The target was the DUF2187 domain-containing protein from Bacillota.

Target sequence: MDIFYDPGKKIKVTFTDNQTLVGIVDHWTSAIDSEDGVQELTIMPVDGEFKDQLVNFNENEVEKIEIIK

Starting minibinder sequence: MILLVVPLEGPVRVRPSIRKDEENPNDYIVNLEFVDDEGISVTLTVDKPRYVFEVGGYEIEVERGRNRIIVRIRDLRRLQ

Computed backbone of the complex, before any changes:
Amino acid sequence: MDIFYDPGKKIKVTFTDNQTLVGIVDHWTSAIDSEDGVQELTIMPVDGEFKDQLVNFNENEVEKIEIIK
Amino acid sequence: MILLVVPLEGPVRVRPSIRKDEENPNDYIVNLEFVDDEGISVTLTVDKPRYVFEVGGYEIEVERGRNRIIVRIRDLRRLQ
Repeated sequence: MDIFYDPGKKIKVTFTDNQTLVGIVDHWTSAIDSEDGVQELTIMPVDGEFKDQLVNFNENEVEKIEIIK
Repeated sequence: MILLVVPLEGPVRVRPSIRKDEENPNDYIVNLEFVDDEGISVTLTVDKPRYVFEVGGYEIEVERGRNRIIVRIRDLRRLQ
């Protein structure tokens, strides 16, 4: 699954364990640049437990991503 | 599933990355690339529930929970 989003986009991420985070994209790492050969995304959640913290995860952890306007 | 969480204290800019240790399936390898400090990259193995160390003027505390690894970074050059 492609998880590329431009920095500054607000997204809702649903993980494979049904957790969700809503946050602002900080950085995307391509599969070529990743140590594991999979895409990574770093976001800064806007609310919740991890508000204002960087959260990093890879494409294998993601069930769905939605853009929030 | 595990999330790598980096609380931001002060102006530290970092690009975190996490991967599973292929040789030790219960362990993780974390990389921290410091954006503003040229050439500084920290790679560490998370094989303990908590530890603290210093590198490059930063104090790095790693805490491993059930579904998250929390890495706290303090810029020692800005304390007092």

Both the structures and the effect of each substitution were inferred from computational predictions rather than measured.

## Candidate 1: M1P+P7S

Applied to the starting binder, M1P+P7S gave a predicted gain and became the working design. At the binder's N-terminus, M1 had rested against target F15, D17 and E61, and the shorter proline kept D17 and E61. In the first strand, S7 lay against target Q53 as P7 had. Elsewhere, binder R19 gained a salt bridge to target E35, L8 lost its packing against target M44 and L54, and I18 lost a backbone hydrogen bond to target N56. Removing a proline may have relaxed the strand, but neither substitution can be credited alone.

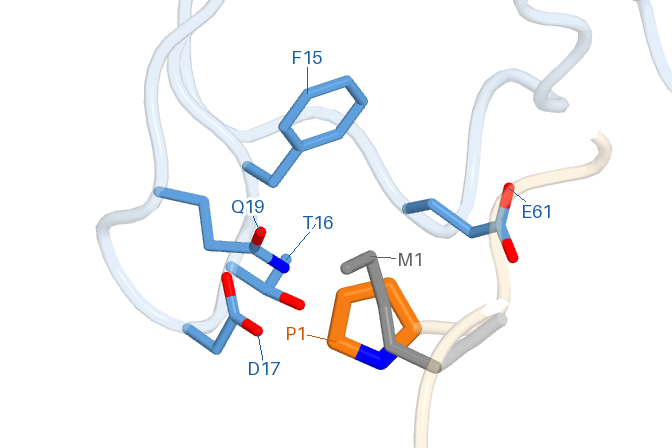
M1P is shown near target F15, T16, D17, Q19 and E61, with the old side chain gray, the new one orange and target residues blue. These views use one predicted model apiece and draw its polar contacts as dashes; the text goes by what most predictions agree on, which may be fewer bonds.

## Candidate 2: R15F

R15F, in the binder's second strand, left predicted binding about the same and was not kept. Both side chains lay against target H27, suggesting that either arginine or an aromatic ring can supply the surface this histidine needs. Binder I18 recovered its backbone hydrogen bond to target N56, with no evident benefit.

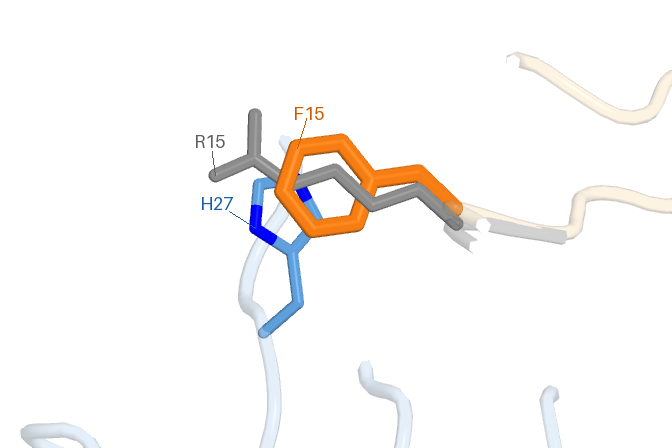
R15F is shown beside target H27.

## Candidate 3: L3R

With L3R in the first strand, the modelled interaction became far weaker, so leucine stayed. L3 had nestled against target F15 and V55. Arginine still met F15 and formed salt bridges to target D17 and E61, but it gave up V55, and binder I2 lost its backbone hydrogen bond to E61. The new charge pairs apparently could not repay the loss of a close hydrophobic fit.

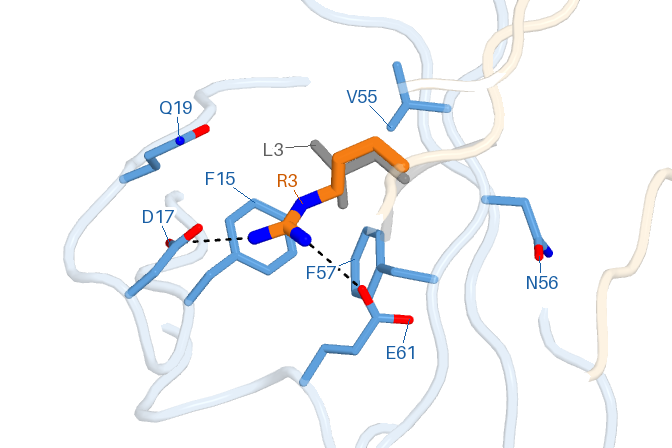
L3R is shown among target F15, D17, Q19, V55, N56, F57 and E61.

## Candidate 4: P1M+L4V

P1M+L4V was a poorer predicted binder than the working design and was dropped. The restored methionine reached target F15 again, alongside D17 and E61. In the first strand, V4 kept both the packing and the backbone-to-backbone hydrogen bond that L4 had made with target N56. These contacts do not explain the loss or show which substitution caused it.

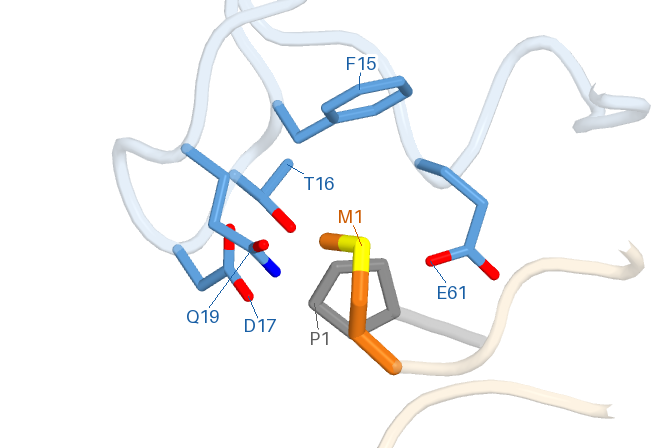
P1M is shown with target F15, T16, D17, Q19 and E61.

## Candidate 5: L3Q+V5I

The first-strand pair L3Q+V5I brought a large predicted loss and was discarded. Whereas L3 had packed against target F15 and V55, glutamine only grazed F15 and N56. Binder I5 preserved valine's contacts with target F50, Q53 and V55. A polar amide on a hydrophobic patch seems the likelier cause, in line with L3R, although a cost from the bulkier isoleucine cannot be excluded.

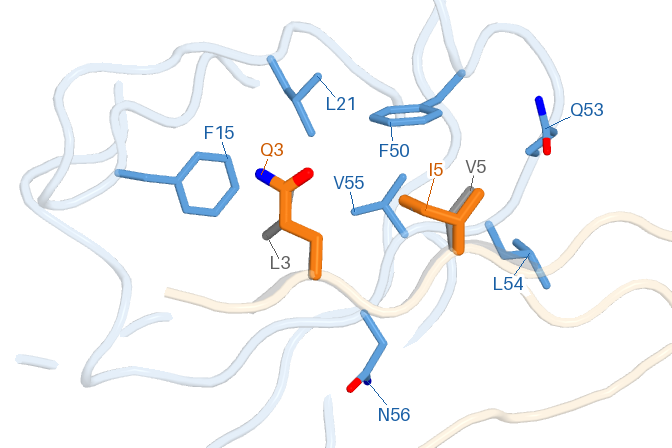
L3Q+V5I is shown against target F15, L21, F50, Q53, L54, V55 and N56.

## Candidate 6: L8H

Predicted binding was weaker with L8H, further along the first strand, and the working design kept L8. The leucine had only brushed target L54, while histidine made no consistent contact with the target. Even a glancing hydrophobic contact may have been useful here, though so small a difference is thin evidence for a cause.

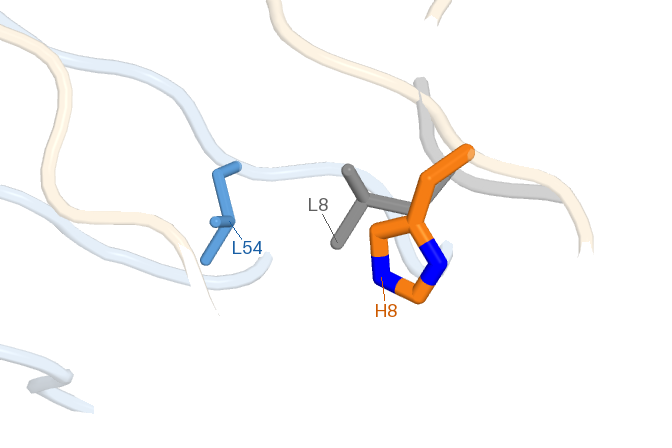
L8H is shown near target L54.

## Candidate 7: P1M+L3H

Combining P1M+L3H made a far poorer predicted binder, and neither substitution was retained. M1 added target F15 to the contacts proline had made, and H3 still lay against target F15 and V55. However, binder I2 lost its backbone hydrogen bond to target E61, and binder V5 came away from V55. The rigid, more polar ring may have unsettled its neighbours. That would fit the other replacements of L3, although histidine was not tested alone.

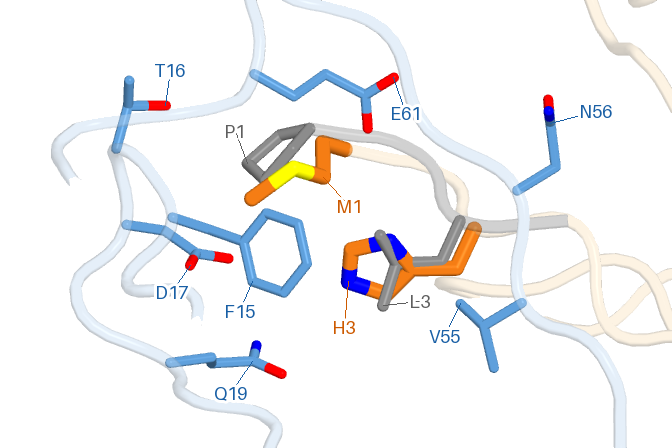
P1M+L3H is shown with target F15, T16, D17, Q19, V55, N56 and E61.

## Candidate 8: I18M

With I18M in the second strand, the modelled interaction got stronger, and this candidate became the working design. I18 had made only light contact with target D36, E40 and N56, whereas M18 formed a backbone hydrogen bond to E40. Since that bond involved the backbone, the side chain's effect was probably indirect. Exchanging a beta-branched residue for a flexible, unbranched one may have let the strand settle better against the target.

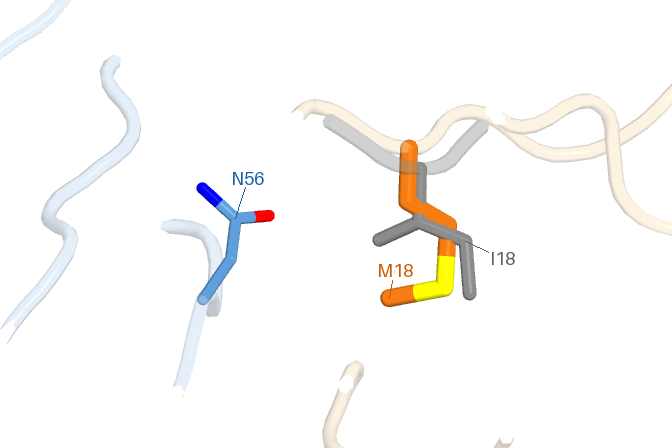
I18M is shown beside target N56.

## Candidate 9: P1M+P16A

P1M+P16A produced a predicted loss against the new working design and was set aside. Proline and methionine at position 1 now both touched target F15, D17 and E61. In the second strand, A16 kept the backbone hydrogen bond to target N56 but lost proline's packing against T42 and N56, and binder M18 lost its bond to target E40. The missing ring at position 16 is a plausible cause, though P1M may have contributed.

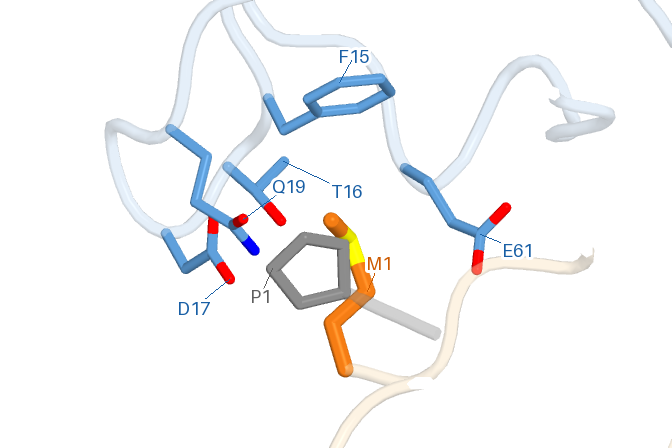
P1M is shown next to target F15, T16, D17, Q19 and E61.

## Candidate 10: P16E+R68Y

Predicted binding was far weaker for P16E+R68Y, which was rejected. The binder could not be placed reliably, so its new contacts are unknown. P16 had sat against target T42 and N56, and R68, in the binder's seventh strand, had formed a salt bridge with target E49. Glutamate may have been repelled by nearby target E40, and tyrosine could not supply arginine's charge, but the two effects were not separated here.

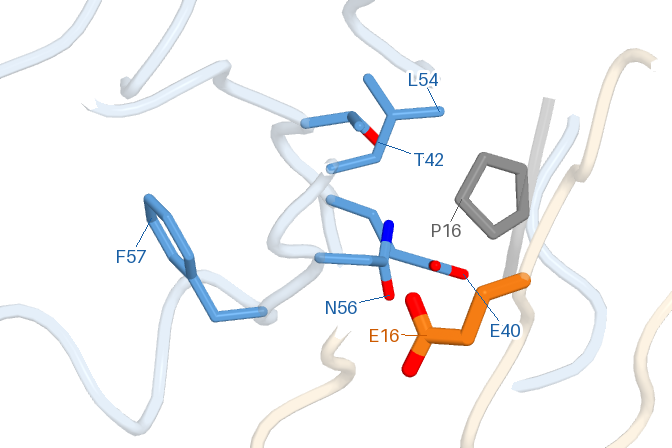
P16E is laid onto the working design's pose, with target E40, T42, L54, N56 and F57.

## Candidate 11: L4G

L4G caused a large predicted loss, and leucine was retained. Glycine preserved the backbone pairing with target N56 but had no side chain to pack against it. Binder S7 and S17 gained hydrogen bonds to target Q53 and E40 respectively, M18 switched its backbone bond from target E40 to N56, and R19 lost its salt bridge to target E35. Glycine's flexibility probably loosened the first strand, and the added polar contacts did not compensate.

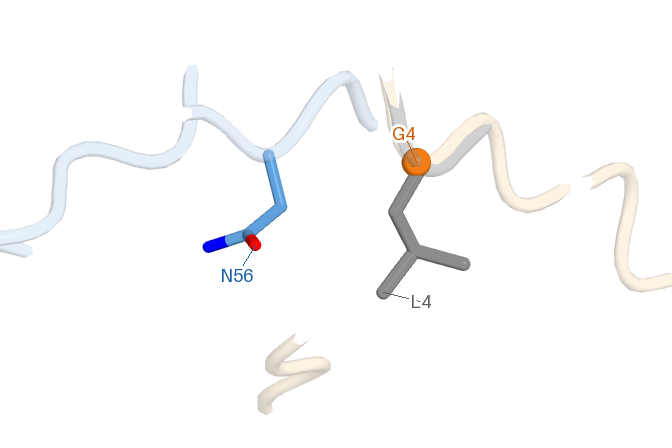
L4G is shown beside target N56.

## Candidate 12: V5D+P16V

The modelled interaction got much weaker with V5D+P16V, so the working design stood. No dependable arrangement of the complex emerged. Binder V5 had been tucked against target F50, Q53 and V55, a largely hydrophobic site where burying aspartate should be costly. Valine at position 16 may also have fitted target T42 and N56 less well than proline, so the loss cannot be assigned to V5D alone.

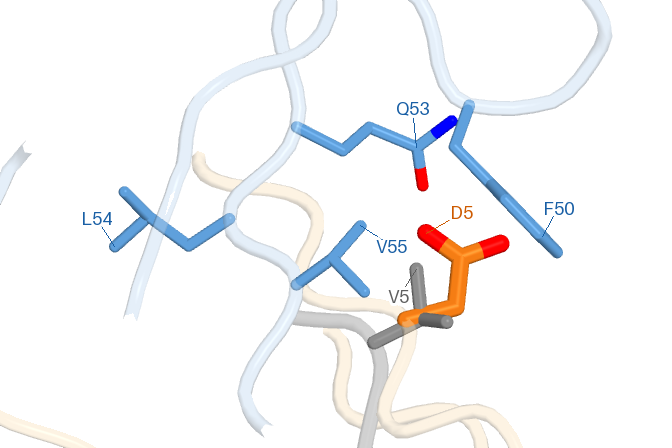
V5D is overlaid on the working design's pose, near target F50, Q53, L54 and V55.

## Candidate 13: R68I

R68I made no appreciable difference to predicted binding and was not adopted. The seventh strand traded its salt bridge with target E49 for packing against target F50. Either the two interactions were of similar value or this position contributed little. In both cases the salt bridge looks dispensable, which points toward P16E as the larger problem in candidate 10, although tyrosine need not behave like isoleucine.

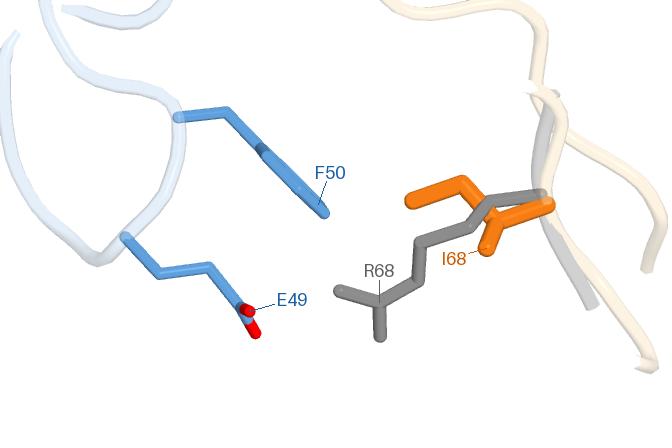
R68I is shown with target E49 and F50.

## Candidate 14: K48E

The modelled interaction was essentially unchanged by K48E, in a binder loop, and lysine stayed. Neither residue made a lasting contact with the target. Reversing the charge was probably tolerated because the position lay away from the interface.

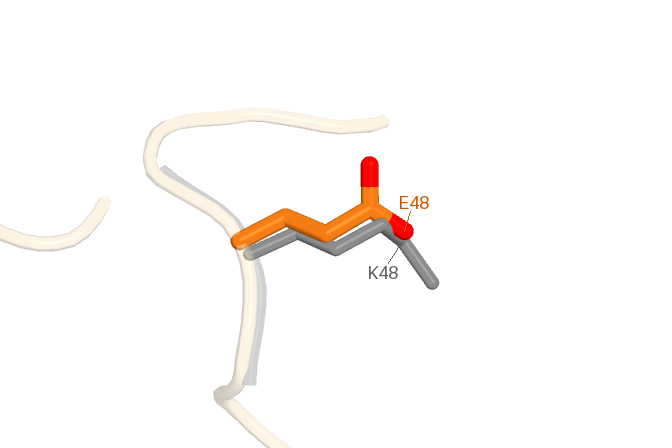
K48E is shown with no target residue close enough to be drawn.

## Candidate 15: P1Q+V6R

P1Q+V6R was a much poorer predicted binder and went no further. Its position on the target was too uncertain for contacts to be read. Previously, P1 had touched target F15, D17 and E61, while V6 in the first strand had paired its backbone with target L54. Replacing a compact, strand-favoring valine with a long, charged residue may have disturbed that pairing, but glutamine's share of the loss is unknown.

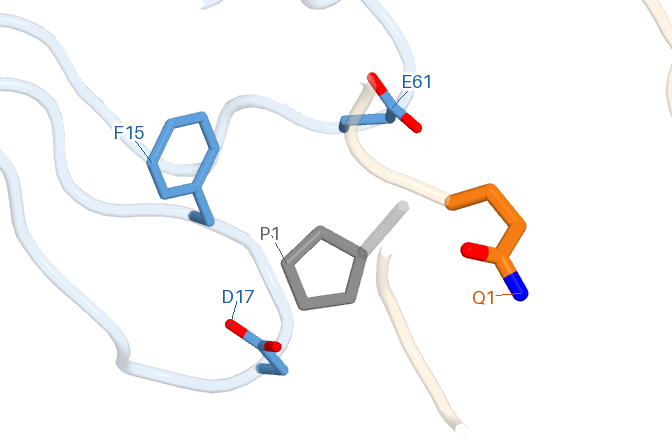
P1Q is shown near target F15, D17 and E61.

## Candidate 16: S17D

On its own, S17D in the second strand led to a large predicted loss and was not carried forward. Serine had only skimmed target E40 and N56, yet with aspartate the binder had no reliable placement. The likely reason is repulsion from the target's acidic E35, D36 and E40. A position that makes little contact can still restrict which charge is acceptable.

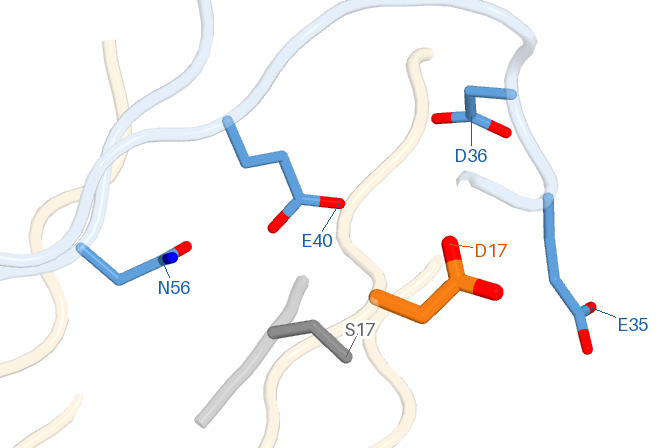
S17D is laid onto the working design's pose, beside target E35, D36, E40 and N56.

## Candidate 17: R19E

After R19E, also in the second strand, predicted binding was far weaker, so arginine remained. R19 had lain along target E35 and D36 and formed a salt bridge with E35. The glutamate variant yielded no trustworthy bound structure, presumably because attraction had turned into repulsion. The contrast with K48E suggests that local charge mattered more than the binder's net charge.

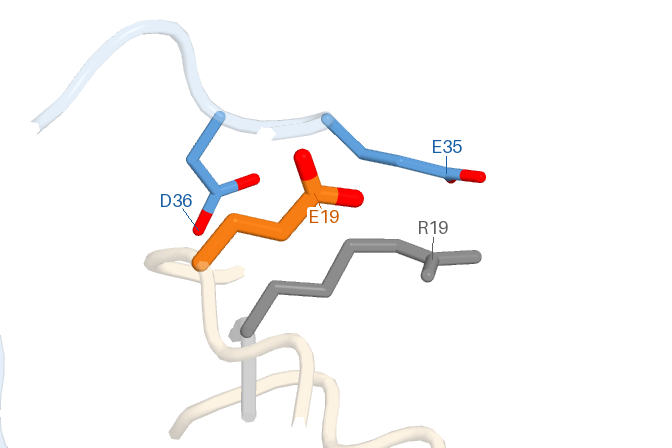
R19E is overlaid on the working design's pose, with target E35 and D36.

## Candidate 18: K20R

K20R gave neither a predicted gain nor a loss, and the working design was left as it was. At this second-strand position, lysine and arginine each made only marginal contact with target D36. The substitution preserved the positive charge and added no interaction, which is consistent with the neutral result.

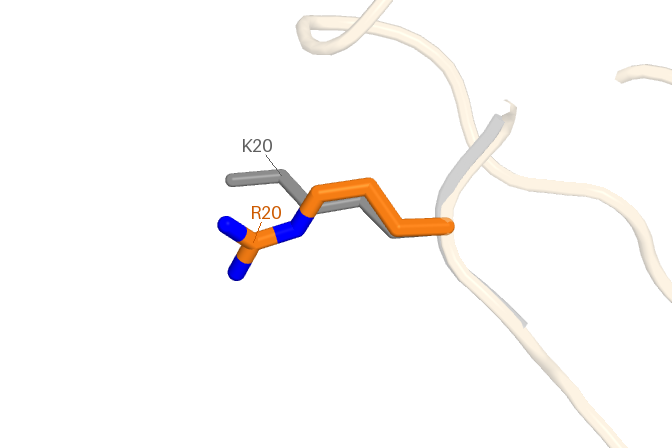
K20R is shown without target residues, as none was near enough to be drawn.

## The final design

The best design overall was candidate 8, which carried M1P+P7S+I18M. It was a far better predicted binder than the starting design, and its interface was modelled with confidence.

Final sequence: PILLVVSLEGPVRVRPSMRKDEENPNDYIVNLEFVDDEGISVTLTVDKPRYVFEVGGYEIEVERGRNRIIVRIRDLRRLQ

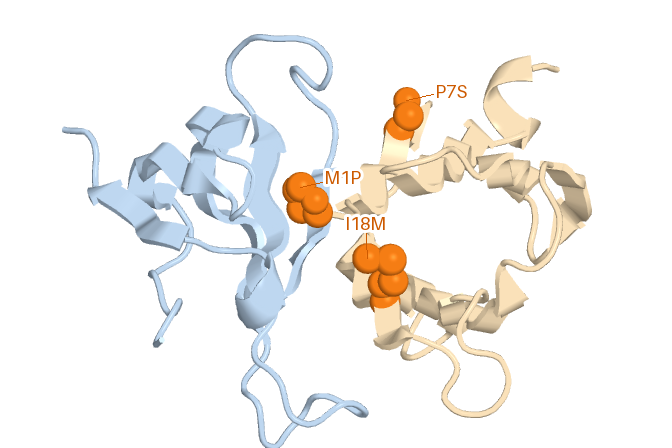
The whole final complex is shown with the target pale blue, the binder pale orange and the side chains that differ from the start as orange spheres.

## What the target wants from a binder

The predictions favored a first strand that paired with the target's backbone, through binder L4 to target N56 and binder V6 to target L54. Aliphatic side chains completed the fit, with L3 on target F15 and V55, and V5 on target F50, Q53 and V55. Every candidate with a polar or charged residue at position 3, 5 or 6 showed a large predicted loss, although only L3R was isolated. Leucine was also preferred to glycine at position 4 and to histidine at position 8. P1 and S7 were favored as a pair.

In the second strand, the predictions favored P16 against target T42 and N56, though its replacements were only tested alongside other substitutions. Methionine was preferred to isoleucine at position 18. Facing the target's acidic E35, D36 and E40, a small neutral residue suited binder position 17 and a positive one suited position 19. Binder positions 15, 20, 48 and 68 each tolerated the single substitution tested there, without a predicted gain.

Overall, the predictions favored keeping the first strand's hydrophobic contacts and backbone pairing intact, and avoiding negative charge opposite the acidic patch. They did not favor giving up close packing for extra salt bridges or hydrogen bonds.